# Editing a minibinder against an SCP2 domain-containing protein

A histidine, a polar ring in largely hydrophobic company, sat on a helix in the middle of the binding site. The target was an SCP2 domain-containing protein from Cystobacterineae, possibly one domain of it, and the binder was a helical protein of 71 residues. Every structure and binding outcome here was computed, not measured.

Target sequence: MTELSVQALLARSFALLTREQPQAHERILMPLAGLAVALKIDAEHFTAAFTSTQAHLRAVDGQESITVGTSRRTILEVLDDRRMLTEAVLSNAVEVVGPLEVLLRAHEGLIRYVHGAVRCAGFPSLIHQLRLTCADTPERKAEAHG

Starting binder: MSKEEIIEFLEEKGMDAKEILGIAQLLMYEKRKMEGEEFEEDIKEYYRKIKEELLKRFPDTVKEGLEKLKQ

The two are predicted to dock like this:
Amino acid sequence: MTELSVQALLARSFALLTREQPQAHERILMPLAGLAVALKIDAEHFTAAFTSTQAHLRAVDGQESITVGTSRRTILEVLDDRRMLTEAVLSNAVEVVGPLEVLLRAHEGLIRYVHGAVRCAGFPSLIHQLRLTCADTPERKAEAHG
Amino acid sequence: MSKEEIIEFLEEKGMDAKEILGIAQLLMYEKRKMEGEEFEEDIKEYYRKIKEELLKRFPDTVKEGLEKLKQ
């Protein structure tokens, strides 16, 4: 059985939002439109680029507006409502690099994403797959990621 | 108080980038709420929790920022 990457799961989550929660999808993209965010999540490194209507995931190309680094464990803590995103940033469990004004837009979009995505009936299956990759492939020490 | 003024205020308080990110998010939310923007209930609850947390960590800065929003 092939486990999905975080990149693939994130792409599927936007497909769910478009189909199940189109108003939430629109509100998520509003602060994100025009941004390209480099994501370092455990061993994965990819870019989420946003327009006013779509999220596109692609390889990193050096043109990104900001970089955000975190882990599957931290993502699950936030999605399970066991940890506030703002606290995760303050404690450096989510590492952020880039212009503050752009980070503010990205942070608002991410908050809207979390609260919109949990309303999708298909989202628990994606979270289950994320948990399997966290439990089955424990990361060693995270000095190389943010 | 504009976004730029909020950032400048926090910089003058000696906040680092991560602290500014957290506090500015709260202050911008409160400003938009005061201006009549509507928010989903779970978004309002999230910011209520953030406000409580940031008041614990940075009480004087957050209170002063909230006061400045009222002009």
């Amino acid at each position: 059985m092939t486990e999905l990457s975080v990149q693939a799961l994130l792409a599927r989550s936007f497909a769910l939002l478009t189909r199940e929660q189109p108003q939430a999808h629109e509100r998520i993209l509003m602060p994100l439109a025009g941004l390209a965010v480099a994501l370092k999540i455990d061993a994965e490194h990819f870019t989420a680029a946003f327009t006013s209507t779509q999220a596109h995931l692609r390889a990193v190309d050096g043109q990104e507006s900001i970089t955000v680094g975190t882990s599957r464990r931290t993502i699950l803590e936030v999605l399970d409502d066991r940890r506030m995103l703002t606290e995760a940033v303050l404690s450096n469990a989510v590492e952020v690099v880039g212009p503050l004004e752009v980070l503010l837009r990205a942070h608002e979009g991410l908050i809207r994403y979390v609260h919109g995505a949990v309303r999708c009936a298909g989202f628990p299956s994606l979270i289950h797959q994320l948990r399997l990759t966290c439990a089955d492939t424990p990361e060693r020490k995270a000095e190389a990621h943010g | 108080m504009s976004k730029e003024e909020i950032i400048e205020f926090l910089e003058e308080k000696g906040m680092d980038a991560k602290e500014i990110l957290g506090i500015a998010q709260l202050l911008m939310y409160e400003k938009r709420k005061m201006e009549g923007e509507e928010f989903e209930e779970d978004i309002k609850e999230y910011y209520r929790k953030i406000k409580e947390e940031l008041l614990k960590r940075f009480p004087d800065t957050v209170k002063e920022g909230l006061e400045k929003l009222k002009q």

That histidine was the target's His107. Each mutant was made from the best design so far, called the reference, and compared with it. All edits were to the binder.

## Ile7→Trp

The prediction for Ile7→Trp was that binding fell sharply. In the binder's first helix, Ile7 had rested against target Leu100 and Leu104. The mutant could not be placed reliably, perhaps because the indole was too bulky for that space.

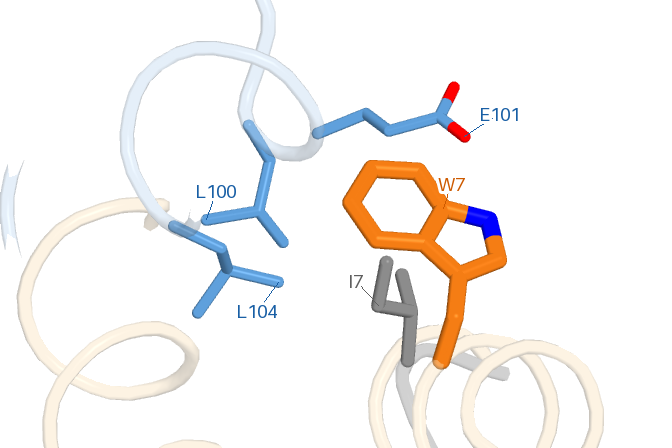
Ile7→Trp near target Leu100, Glu101 and Leu104, with the old side chain gray, the new one orange and target residues blue. Each close-up shows one of several predicted models, with close polar atoms joined by dashes; the discussion ignores those that don't recur across predictions.

## Glu40→Arg and Arg57→Asn

With Glu40→Arg and Arg57→Asn, the modelled binder was likely much looser than the reference. Loop residue Glu40 had formed a salt bridge with target Arg119, and Arg57, in the third helix, another with target Glu87. No dependable pose emerged. The edits removed both charge pairings, and either could have been responsible.

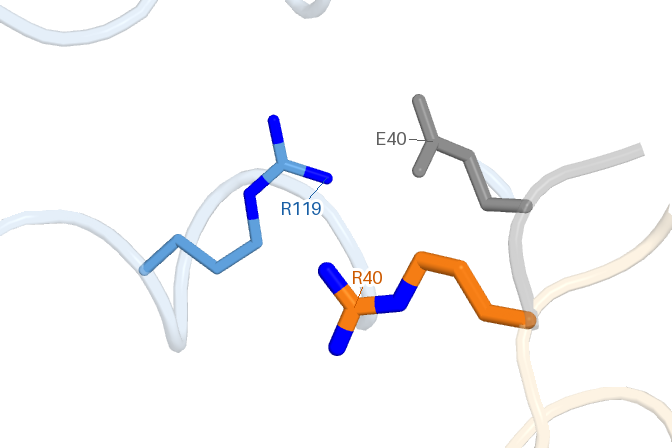
Glu40→Arg beside target Arg119.

## Glu4→Tyr, Glu37→Gln and Arg57→Gln

The binder was changed by Glu4→Tyr, Glu37→Gln and Arg57→Gln, and predicted binding was impaired. Tyr4 replaced a like-charge encounter with target Glu101 by packing, while loop position 37 remained without steady contact. Gln57 lost the bridge to target Glu87 and only grazed Leu90, which may have outweighed the relief at position 4.

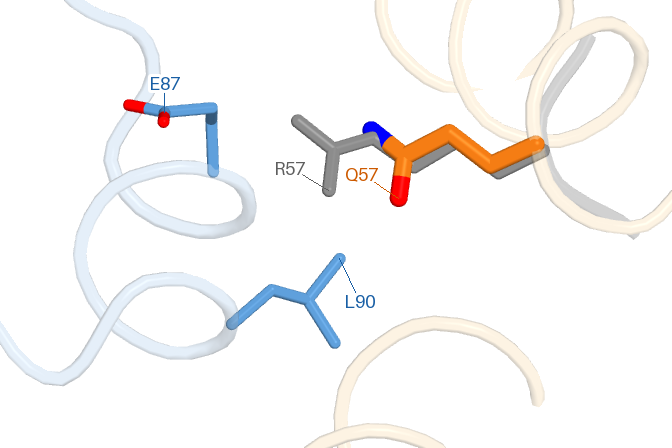
Arg57→Gln near target Glu87 and Leu90.

## Ala24→Phe and Gln25→Leu

The computed outcome for Ala24→Phe with Gln25→Leu was a large loss. In the second helix, Ala24 had brushed target Leu104, while Gln25 had hydrogen-bonded to that leucine's backbone and lain against His107. The mutant had no convincing placement, possibly because larger hydrophobic groups crowded the facing helix.

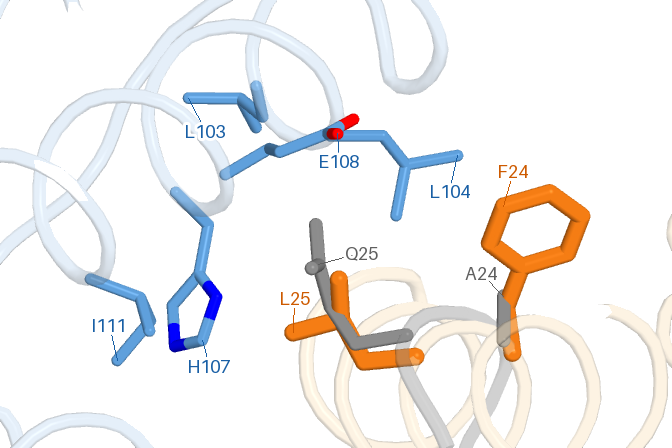
Ala24→Phe and Gln25→Leu facing target Leu103, Leu104, His107, Glu108 and Ile111.

## Gln25→Glu and Glu40→Lys

Modelling suggested that, upon Gln25→Glu and Glu40→Lys, the binder lost much of its affinity. Again the pose was uncertain. Glutamate could not donate glutamine's hydrogen bond, and lysine put a positive charge where target Arg119 had found an acid. Either change could have been costly.

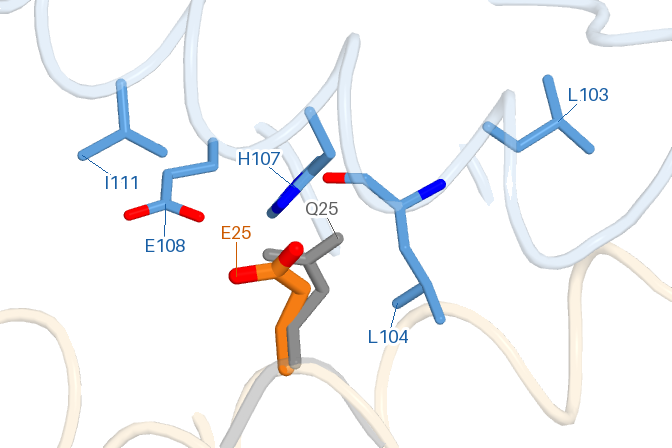
Gln25→Glu near target Leu103, Leu104, His107, Glu108 and Ile111.

## Asp42→Tyr and Lys49→Arg

Under Asp42→Tyr and Lys49→Arg, both in the third helix, the predicted interaction was favoured. Tyr42 gave up the aspartate's bridge to target Arg119 but still lay against His115. Arg49 kept the bridge to target Asp81 and added packing on Met84. Larger side chains may have covered more surface, and the pair was carried forward.

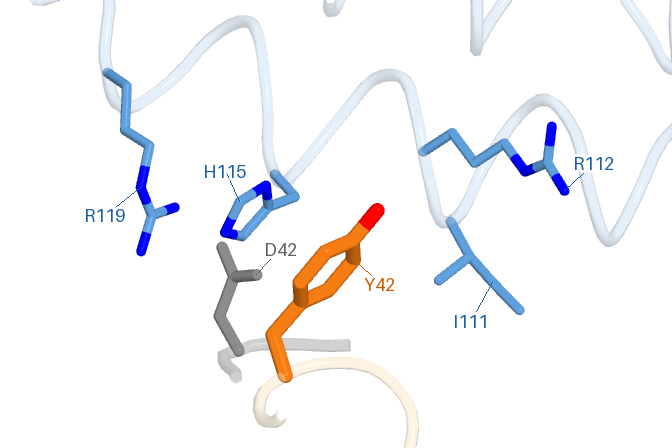
Asp42→Tyr among target Ile111, Arg112, His115 and Arg119.

## Tyr42→Gly

The call for Tyr42→Gly was that predicted binding stayed about flat. Glycine scarcely reached target His115, but binder Glu19 picked up target Leu90, and binder Leu21 traded target Leu100 for His107. The ring therefore seemed dispensable, although the reference kept it.

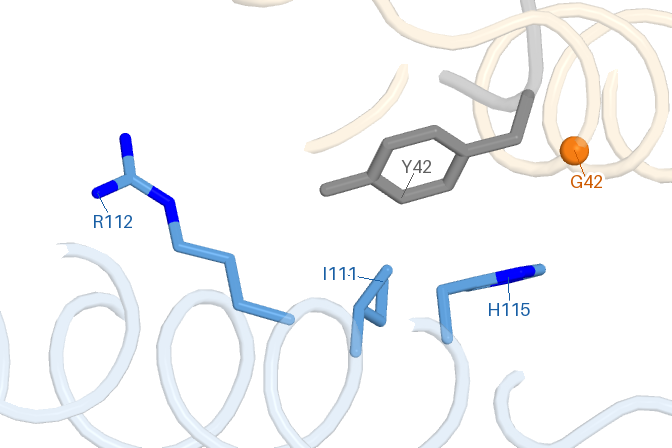
Tyr42→Gly near target Ile111, Arg112 and His115.

## Tyr46→Ile and Arg49→His

Tyr46→Ile with Arg49→His gave a binder predicted to be far looser. In the third helix, Tyr46 had packed against target Met84 and Ile111 and hydrogen-bonded to Thr86 and His107. Isoleucine, shorter and without a hydroxyl, kept only Ile111. His49 also lost the bridge to target Asp81, so the cost could not be assigned to one edit.

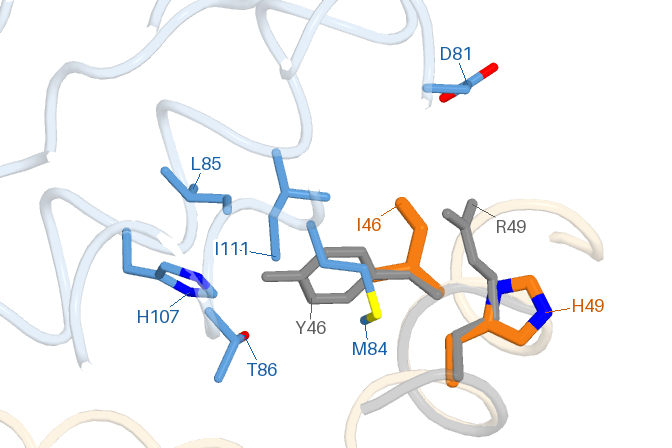
Tyr46→Ile and Arg49→His near target Asp81, Met84, Leu85, Thr86, His107 and Ile111.

## Glu53→Ile

Glu53→Ile brought an enhancement in predicted binding. The glutamate, in the third helix, had no steady contact in the reference, whereas isoleucine settled against target Met84 and Glu87. Binder Phe58 also reached target Leu90, although Arg57 lost its bridge to target Glu87. Nonpolar packing evidently suited this spot better than an acid beside an acid, and Ile53 was kept.

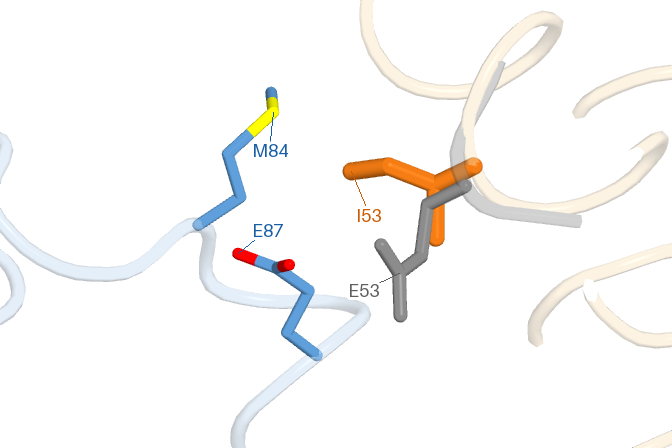
Glu53→Ile beside target Met84 and Glu87.

## Lys18→Arg and Gly22→Val

Against the reference, the modelled outcome for Lys18→Arg and Gly22→Val was a gain. In the second helix, position 18 exchanged packing on target Val89 and Leu90 for a hydrogen bond to the Leu90 backbone and contact with Asn92. Gly22 had hardly touched target Thr86, but valine covered Thr86, Val89 and Leu90, plausibly filling a gap. Several neighbouring contacts rearranged too, and both edits were retained.

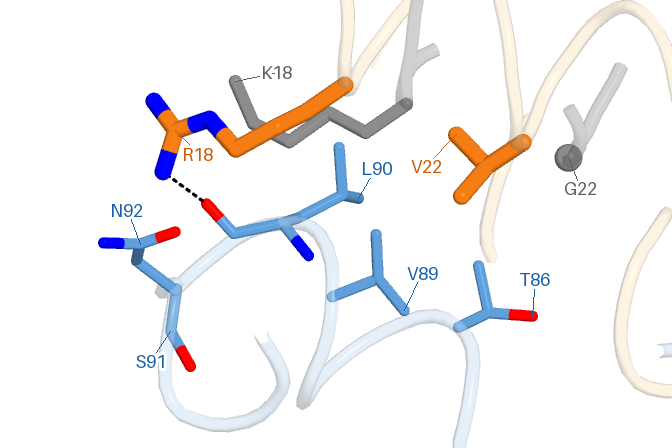
Lys18→Arg and Gly22→Val near target Thr86, Val89, Leu90, Ser91 and Asn92.

## Lys31→Ala

Modelling indicated that Lys31→Ala cost the binder a great deal of affinity. No reliable pose was found, yet this second-helix lysine had made no steady target contact. The contacts did not explain the result.

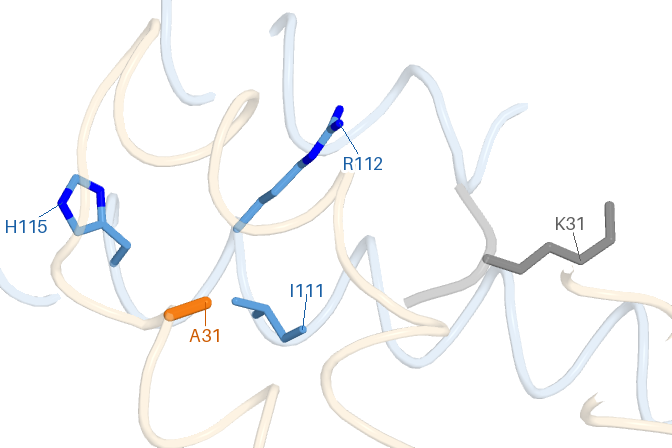
Lys31→Ala, laid onto the earlier design's pose, near target Ile111, Arg112 and His115.

## Ile7→Ala and Ile50→Asn

Under Ile7→Ala and Ile50→Asn, the predicted interaction was strongly disfavoured. Ala7 nearly lost hold of target Leu100. In the third helix, Asn50 replaced glancing contacts with a hydrogen bond to target Thr86. The pose shifted, however, separating binder Tyr47 from target His107 and binder Ile53 from target Glu87. One new hydrogen bond apparently could not repay the lost packing.

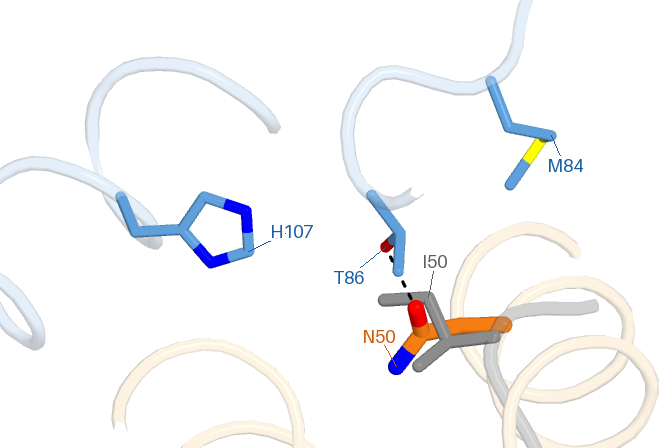
Ile50→Asn near target Met84, Thr86 and His107.

## Ala17→His, Gln25→Ala and Ile50→Ser

For Ala17→His, Gln25→Ala and Ile50→Ser, the prediction was that binding rose. Ala17, in the second helix, had lacked steady contact, but histidine hydrogen-bonded to the backbone of target Gly98 and packed against Leu100 and Leu103. Ser50 hydrogen-bonded to target Thr86. Ala25 drew back from target Leu104 and His107, while binder Lys3 and Leu21 gained contact with Leu104. All three edits entered the reference, with their separate contributions unresolved.

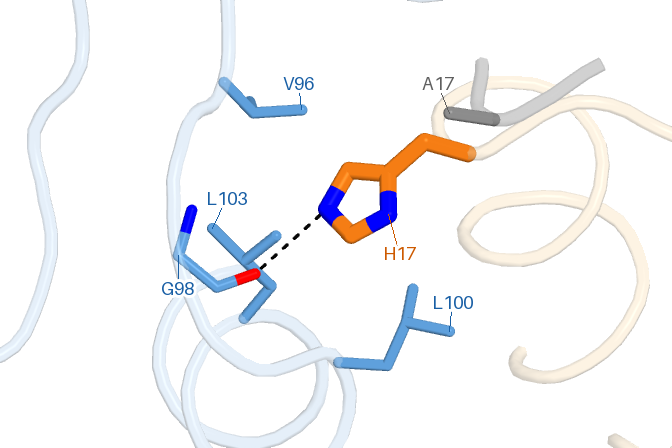
Ala17→His near target Val96, Gly98, Leu100 and Leu103.

## Tyr42→Phe and Arg49→Gln

With Tyr42→Phe and Arg49→Gln, the computed binder was likely on par with the reference, which stood. Phenylalanine preserved the ring's contacts with target Ile111, Arg112 and His115. Gln49 still touched target Met84 but lost the Asp81 bridge, suggesting that neither this bridge nor the Tyr42 hydroxyl was essential.

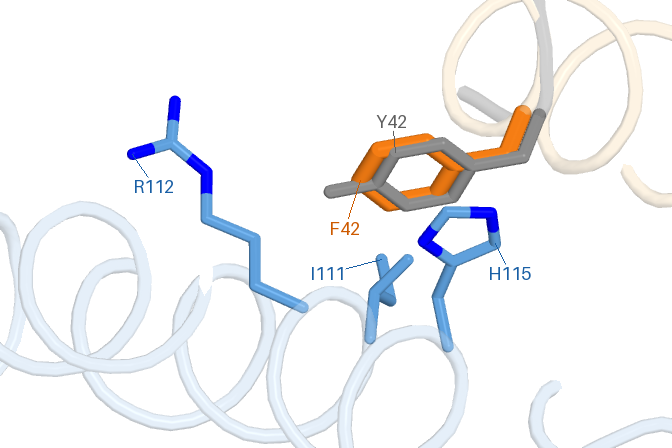
Tyr42→Phe beside target Ile111, Arg112 and His115.

## Leu21→Ala and Arg49→Tyr

The edits Leu21→Ala and Arg49→Tyr impaired predicted binding. From the second helix, Leu21 had nestled against target Val96, Leu103 and Leu104, whereas alanine merely skimmed Leu100 and Leu104. Tyr49 kept target Met84 without the Asp81 bridge. Since the previous mutant had tolerated losing that bridge, the missing leucine was the likelier cause.

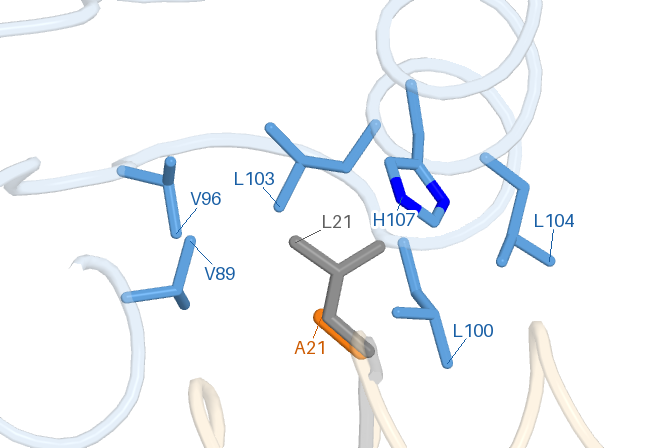
Leu21→Ala among target Val89, Val96, Leu100, Leu103, Leu104 and His107.

## Ala24→Gly and Arg57→Glu

The predicted outcome for Ala24→Gly and Arg57→Glu was a wash, and neither was adopted. Gly24 loosened a small contact with target Leu104, and Glu57 had no steady partner. Arg57 by then only grazed target Leu90, so there was probably little to lose.

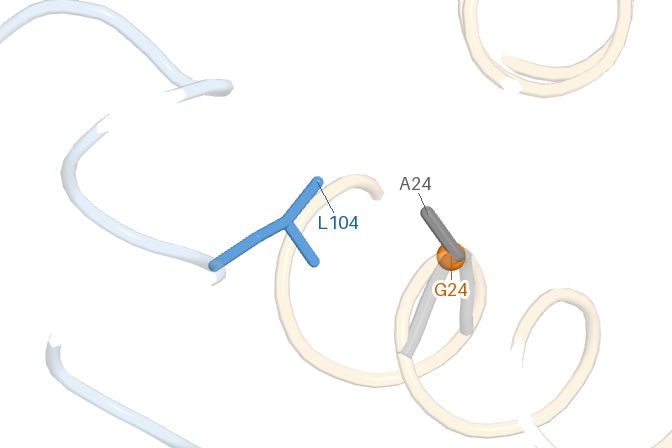
Ala24→Gly beside target Leu104.

## The resulting design

The best design carried Ala17→His, Lys18→Arg, Gly22→Val, Gln25→Ala, Asp42→Tyr, Lys49→Arg, Ile50→Ser and Glu53→Ile. It was predicted to bind far better than the start, with a confidently modelled interface.

Final binder: MSKEEIIEFLEEKGMDHREILVIAALLMYEKRKMEGEEFEEYIKEYYRRSKEILLKRFPDTVKEGLEKLKQ

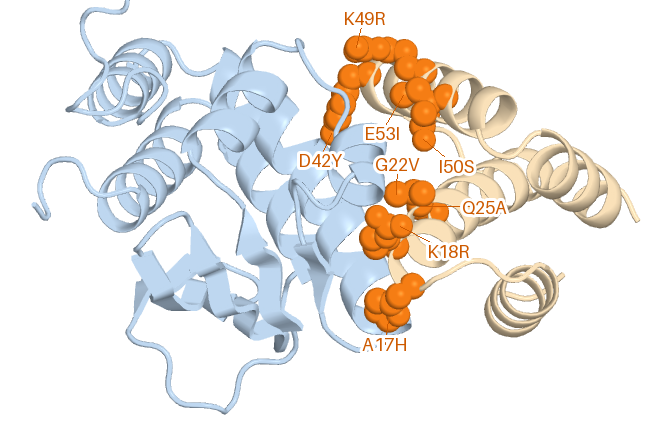
The final complex, with the target pale blue, the binder pale orange and side chains that differ from the start as orange spheres.

## What the target wants

The predictions favoured well-fitted nonpolar side chains. Binder Ile7, Ile20 and Leu21 together covered the target patch of Val96, Leu100, Leu103 and Leu104. Binder Val22 and Ile53 covered the stretch from target Met84 to Leu90. Binder Tyr46, a ring able to hydrogen-bond, linked that stretch to target His107 and Ile111.

Polar groups were favoured where they found partners: binder His17 and Arg18 at the backbone of target Gly98 and Leu90, and a small Ser50 at target Thr86. These arrived in combined edits, so their individual worth remained uncertain. Positions 42 and 49 tolerated some variety, as did 57 once its salt bridge was gone.

The predictions argued against tryptophan at binder position 7 and alanine at 31. With less certainty, because other edits accompanied them, they also discouraged shrinking Ile7, Leu21 or Tyr46, adding bulk at 24, and placing an acid at 25. The same held for a positive charge at 40, where the final glutamate paired with target Arg27.